The target is a DUF4440 domain-containing protein: MTEITDDLPARLLHEEHAGWKAILDGRGGEHYQRSMTRDALMVVEGATLGRDEILARFRATPPWESYELHEPAVIRLGDRAGIVVYRAVARRGDDTANLRMSTTYVYDDGAWHVAAHQQTPA

The starting binder is a nanobody (VHH): EVQLVESGGGLVQTGGSLRLSCTASGSISDIFLMGWYRQVPGTQYELVAGIFDDGDTFYEDSVKGRFTISRDNAKNTLYLQMNSLKPEDTGMYYCAGYRSRQDRSSWGQGTQVTVSS

Co-folded model of the target and the binder:
Amino acid sequence: MTEITDDLPARLLHEEHAGWKAILDGRGGEHYQRSMTRDALMVVEGATLGRDEILARFRATPPWESYELHEPAVIRLGDRAGIVVYRAVARRGDDTANLRMSTTYVYDDGAWHVAAHQQTPA
Amino acid sequence: EVQLVESGGGLVQTGGSLRLSCTASGSISDIFLMGWYRQVPGTQYELVAGIFDDGDTFYEDSVKGRFTISRDNAKNTLYLQMNSLKPEDTGMYYCAGYRSRQDRSSWGQGTQVTVSS
Repeated sequence: MTEITDDLPARLLHEEHAGWKAILDGRGGEHYQRSMTRDALMVVEGATLGRDEILARFRATPPWESYELHEPAVIRLGDRAGIVVYRAVARRGDDTANLRMSTTYVYDDGAWHVAAHQQTPA
Repeated sequence: EVQLVESGGGLVQTGGSLRLSCTASGSISDIFLMGWYRQVPGTQYELVAGIFDDGDTFYEDSVKGRFTISRDNAKNTLYLQMNSLKPEDTGMYYCAGYRSRQDRSSWGQGTQVTVSS
């Protein structure tokens, strides 16, 4: 089993869960500062955010308190890239978000990095 | 790099139970996320359950309520208790955990779970 190719779907789901845990722990900004590519983009309703805007958003937004990932799937884009797709349910106090998500990972510099992320109301 | 060895699989009838073990060659207390994965040959690996170093857990929807993940850091062992087993739970089960984003942990041979109708 090679690191890059044999377990790509499982590794990317592992990475996605690790990112959610970092968000819950209030360490989302620190996590994604290390894991985003230099040119990473995030697409949300009404906006496309670059790296600096994404990091600022983590600093300004209270962390989620719980999350669920439903219907996960991974699209392999060769040996060094893939897309994780799922529906997230996230809660914070009385607020609940139900979002369809995709996260695009690329393997670079010995690790998996986030190149793009998209959230859509479910 | 921590080596992991899975055990506890076998043949069981629908409705039965199995407990899988994953024993590490060294400490697991600082591994941020450990998980159980399964595969039927020719399909993608499925992340079945995970447990964080602070004890928080998550489960794939189809096993929620039937499977329980736990870890015993003193024994460097990860467990998966599988109850109410179904034929669709059949597969090779692996454990994995990564200390860093650049960690190259190897999955061992896996442990086969076969659920007959």

The site centres on a target helix presenting Ala10, Arg11, Leu13, His14, His17, Ala18 and Lys21, with further contacts around Ser35, His70 and Trp112. Numbering is sequential along each chain and follows no antibody scheme.

All structures and binding outcomes here are computed estimates, and none has been measured. Each round mutates the best design so far, called the template, and is compared with it.

## Round 1

True or false: L33K+D103Y binds less tightly than the template? True, predicted binding is far weaker. Binder Leu33 rests against target His14, while binder Asp103 only grazes target Arg11. Lysine may be costly because it brings a charge into a packed spot, but the variant has no reliable pose to confirm this.

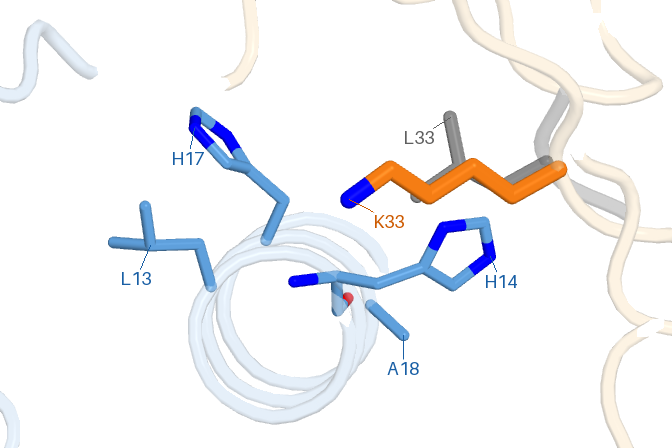
L33K overlaid on the template pose near target His14 and His17, with the old side chain gray, the new one orange and target residues blue. Here and below, any dashes link polar atoms that lie close in one sampled model; the text counts only contacts that most of the models share.

## Round 2

Could F58E+R101T cost the binder some grip? Yes, the modelled grip loosens sharply. Binder Phe58 lies against target His17, and binder Arg101 hydrogen-bonds to the target's Trp112 backbone. The new contacts are uncertain, but glutamate lacks the ring and threonine the reach that probably support the old ones.

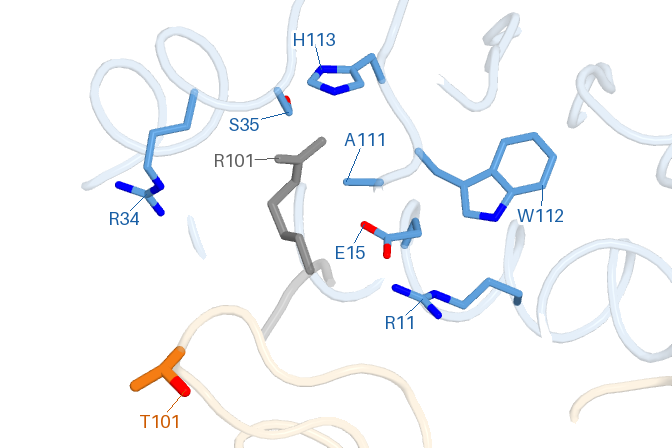
R101T on the template pose, near target Arg11, Ser35 and Trp112.

## Round 3

Is F32Q+D54Y affinity-enhancing, affinity-reducing or neutral? Strongly affinity-reducing, by prediction. Binder Phe32 covers target Ala18 and Lys21, and binder Asp54 forms a salt bridge with that lysine. No dependable pose emerges, perhaps because Lys21 loses both a hydrophobic neighbour and a countercharge.

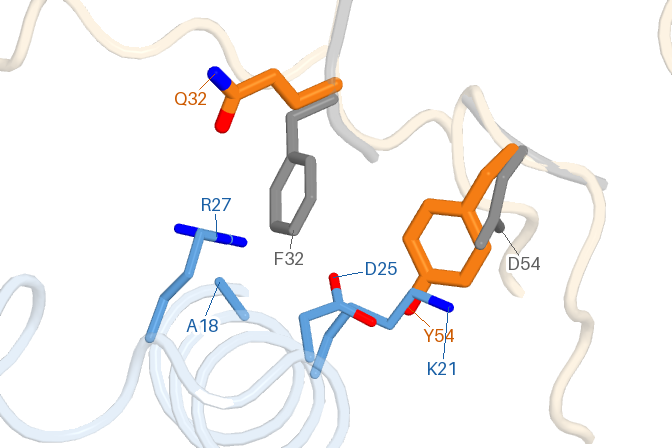
F32Q+D54Y on the template pose, near target Ala18, Lys21 and Asp25.

## Round 4

What verdict would you give D54Y+S106L? Unfavourable; computed binding falls steeply. Binder Ser106 has no lasting target contact, and the variant cannot be placed reliably. Tyrosine removes binder Asp54's possible repulsion from target Asp25, but also its bridge to target Lys21. A second loss involving D54Y suggests that the bridge matters more.

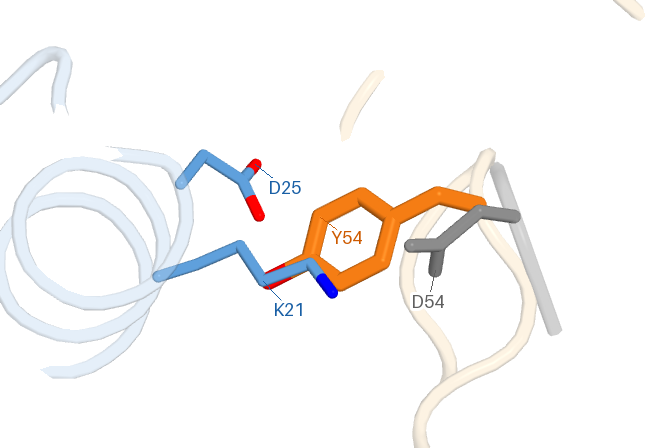
D54Y on the template pose, beside target Lys21 and Asp25.

## Round 5

Would you expect F58S+R104Y to destabilise the complex? Yes, the modelled complex is greatly destabilised. Its geometry is unresolved, but binder Arg104 has no steady partner to lose. Suspicion therefore falls on binder position 58, where serine is probably too small to cover target His17.

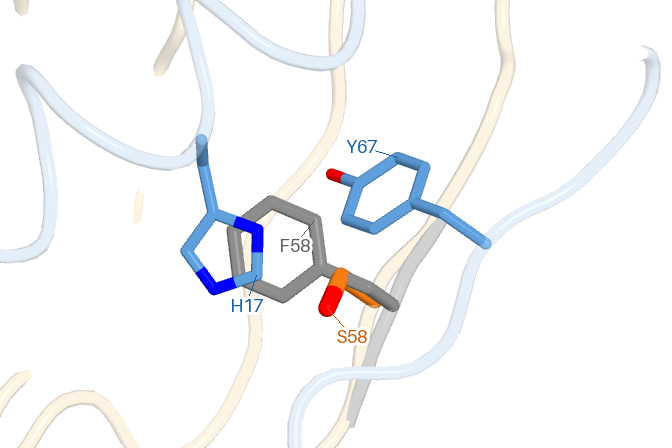
F58S on the template pose, near target His17 and Tyr67.

## Round 6

How would you characterise the outcome of D54W+F58L? Severely impaired binding is predicted. Tryptophan cannot replace the salt bridge to target Lys21, and leucine, though hydrophobic, offers target His17 no flat ring. Without a trustworthy pose, either mutation could be responsible.

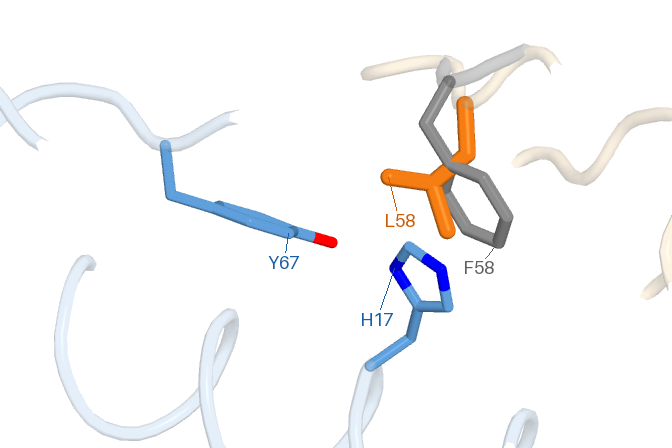
F58L on the template pose, near target His17 and Tyr67.

## Round 7

True or false: Y98R+R101Y binds less tightly than the template? True, by a wide computed margin. Binder Tyr98 hydrogen-bonds to target Asp7 and leans on target Arg11 and His14. Arginine there might repel Arg11, while tyrosine at binder position 101 may forfeit the bond to target Trp112. The new arrangement remains uncertain.

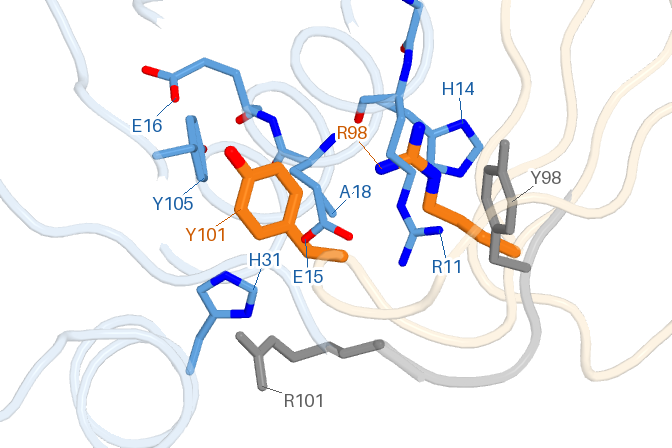
Y98R+R101Y on the template pose, near target Arg11, His14 and Glu15.

## Round 8

Could Q102R+R104G cost the binder some grip? No, the predicted grip tightens greatly. Binder Gln102 simply rests on target Ala111; arginine keeps that contact and adds a hydrogen bond to the target's Asp109 backbone. Binder Gly104 brushes target Arg11, whereas the old arginine has no regular partner.

The longer reach at 102 plausibly helps, and glycine may let the loop bend more easily, but their shares cannot be separated. Both mutations enter the template.

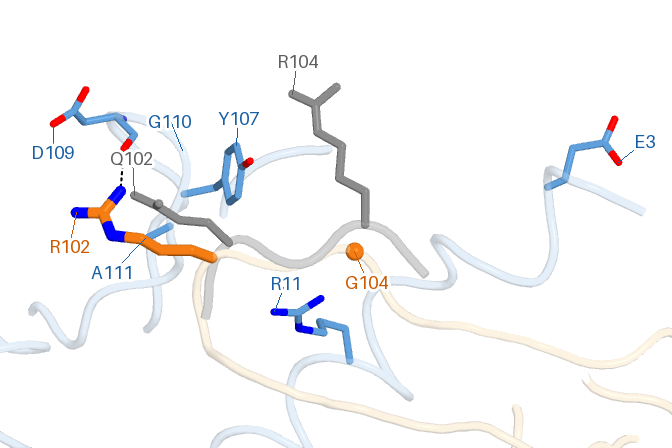
Q102R+R104G with target Arg11, Asp109 and Ala111.

## Round 9

Is Y98H+S100R affinity-enhancing, affinity-reducing or neutral? Markedly affinity-reducing in the model. Binder Tyr98 now sits against target Arg11 and His14, and the backbone of binder Ser100 bonds to Arg11. A bulky positive side chain at 100 could crowd or repel that arginine, although the variant's contacts cannot be established.

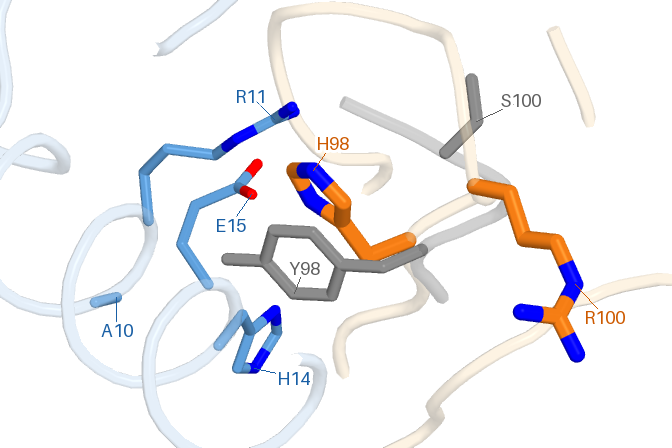
Y98H+S100R with target Arg11, His14 and Glu15.

## Round 10

What verdict would you give F58Q+R101Y? Unfavourable; expected binding drops far. Binder Phe58 covers target His17, while binder Arg101 now bonds to the backbones of target Arg34 and Trp112. No clear pose results, possibly because glutamine lacks a ring and tyrosine lacks arginine's multiple hydrogen-bond donors.

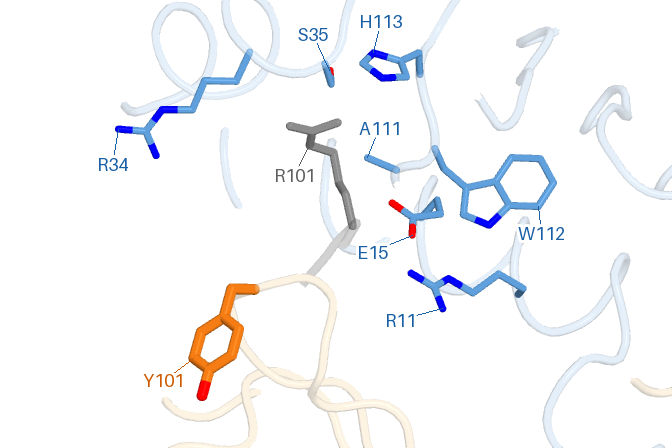
R101Y on the template pose, near target Arg34, Ser35 and Trp112.

## Round 11

Would you expect F32L+D56Y to destabilise the complex? Yes, heavy destabilisation is predicted. Binder Phe32 and Asp56 both touch target Lys21, the aspartate also forming a salt bridge. The replacements cannot be located with confidence, but less cover and one less countercharge probably suit the lysine poorly.

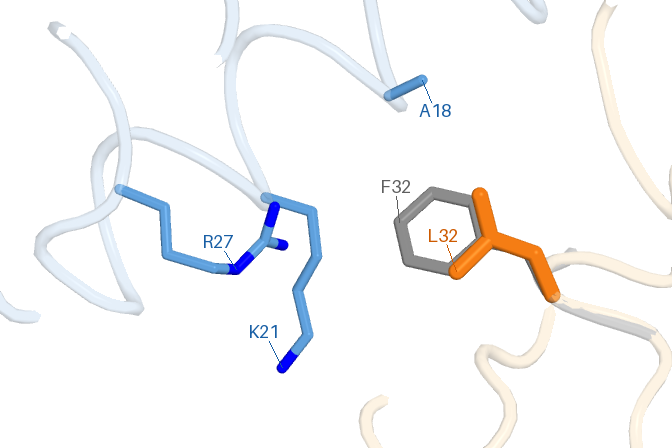
F32L on the template pose, near target Ala18 and Lys21.

## Round 12

How would you characterise the outcome of Y98N+S105Q? Improved binding is predicted. Binder Asn98 trades tyrosine's packing against target Arg11 and His14 for a hydrogen bond to His14. Where binder Ser105 only skims the target, Gln105 lies against both those residues, hydrogen-bonds to His14 and bonds through its own backbone to target Asp6.

The mutations may be complementary, with glutamine taking over tyrosine's packing and both amides suiting histidine's polar ring. Elsewhere, binder Arg102 gains a salt bridge with target Asp109, while binder Ser100 and Arg101 lose their respective bonds to target Arg11 and Arg34. Both mutations join the template.

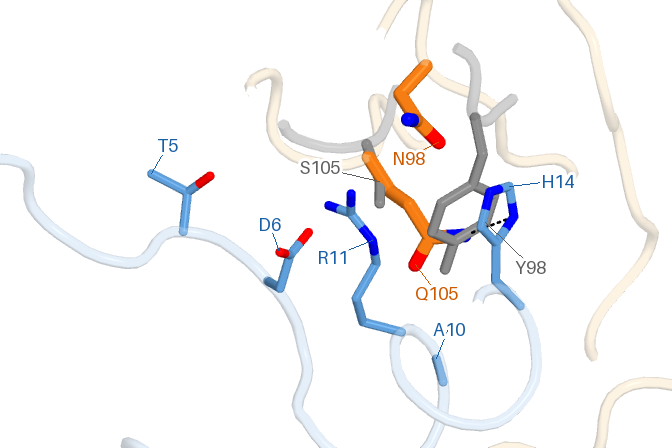
Y98N+S105Q with target Asp6, Arg11 and His14.

## Round 13

True or false: F32L+Q105E binds less tightly than the template? True, modelled binding is much weaker. Leucine again removes the ring beside target Ala18 and Lys21. Glutamate replaces binder Gln105's amide, a partner of target His14, with a negative charge near target Asp6. Either could hurt, and no convincing pose settles which.

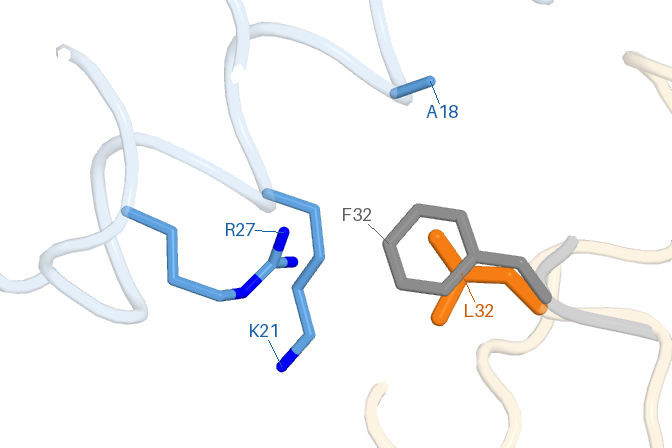
F32L on the template pose, near target Ala18, Lys21 and Arg27.

## Round 14

Could L33T+D103Q cost the binder some grip? Yes, much of the computed grip goes, leaving the pose in doubt. Threonine may cover target His14 less well than binder Leu33. Binder Asp103 bonds to target Arg11 through its backbone, which glutamine also has, so any harm there may involve charge or loop shape.

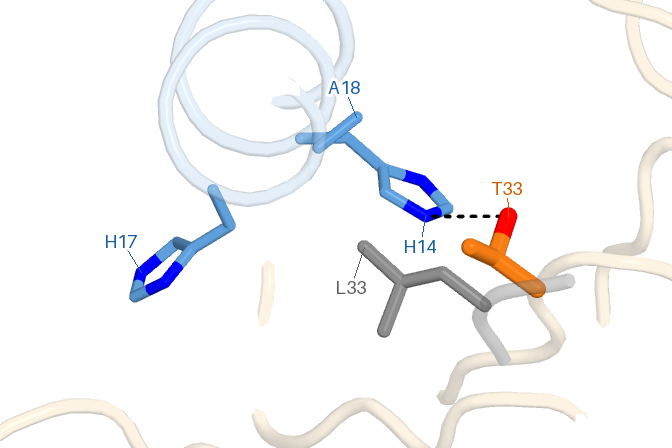
L33T with target His14, His17 and Ala18.

## Round 15

Is D56N+Q105S affinity-enhancing, affinity-reducing or neutral? It is predicted to be sharply affinity-reducing. Asparagine keeps binder Asp56's size but cannot form its salt bridge to target Lys21. Restoring binder Ser105, now without Tyr98, may leave target Arg11 and His14 poorly covered, though no firm pose shows this.

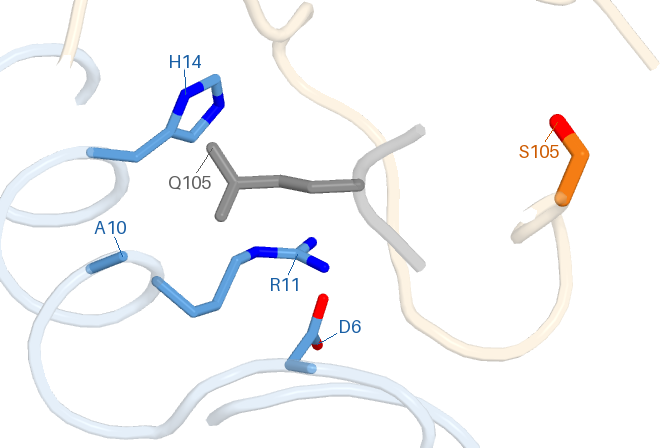
Q105S on the template pose, near target Asp6, Arg11 and His14.

## Round 16

What verdict would you give L33I+R102A? Unfavourable; predicted binding goes down substantially. Binder Ile33 still meets target His14, as leucine does. Binder Ala102, however, loses arginine's hydrogen bond and salt bridge to target Asp109 and scarcely reaches target Gly110 and Ala111. That seems the likelier cause, although other contacts shift too: binder Arg101 loses its bond to target Arg11, and binder Tyr37 gains one to target His14.

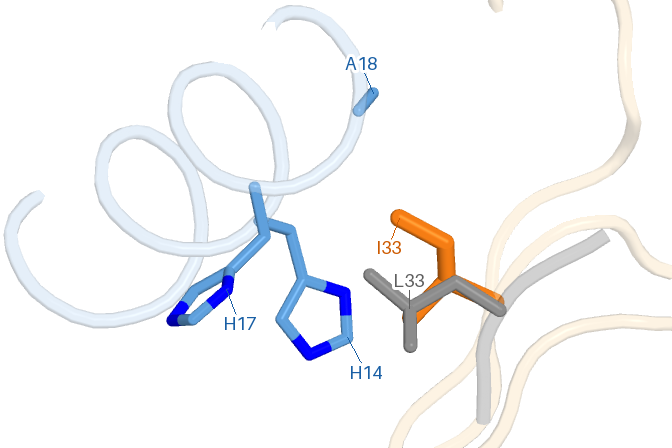
L33I with target His14, His17 and Ala18.

## Round 17

Would you expect D54E+D103N to destabilise the complex? Yes, the computed complex is far less stable. In principle, glutamate could keep binder Asp54's bridge to target Lys21, and asparagine could keep binder Asp103's backbone bond to target Arg11. No reliable pose emerges, and the template's contacts do not explain so large a loss.

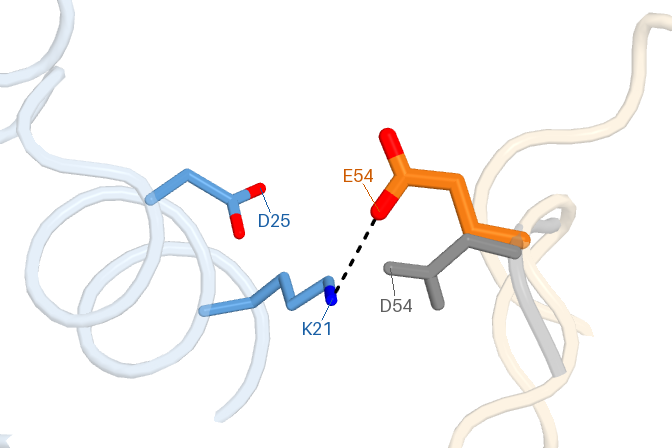
D54E with target Lys21 and Asp25.

## What the target wants

The best design comes from round 12, carries Y98N+Q102R+R104G+S105Q, and has a confidently modelled interface with far better predicted binding than the start: EVQLVESGGGLVQTGGSLRLSCTASGSISDIFLMGWYRQVPGTQYELVAGIFDDGDTFYEDSVKGRFTISRDNAKNTLYLQMNSLKPEDTGMYYCAGNRSRRDGQSWGQGTQVTVSS

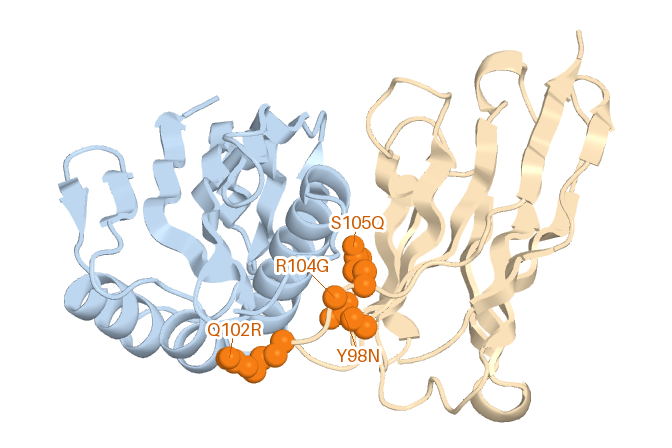
The whole final complex, with the target pale blue, the binder pale orange and the mutated side chains as orange spheres.

Because mutations come in pairs, preferences at single positions are inferences. Along the target helix, the predictions favour keeping the binder's hydrophobic cover: Phe32 on Ala18 and Lys21, Leu33 on His14, and Phe58 on His17. They also favour the binder's short acids, Asp54 and Asp56, beside target Lys21. Binder Phe52 and framework residues such as Tyr37, Gln44, Leu47, Asp61 and Trp107 make further contacts but are untested.

In the binder's CDR3 loop, the predictions favour long hydrogen-bond donors, with Arg101 reaching the target's Trp112 backbone and Arg102, accompanied by Gly104, reaching target Asp109. They favour the binder amides Asn98 and Gln105 together at target His14, with binder Asp103 retained. They argue against removing the rings at binder positions 32 and 58, neutralising the acids or replacing Arg101 or Arg102, and they warn that even conservative swaps can be costly.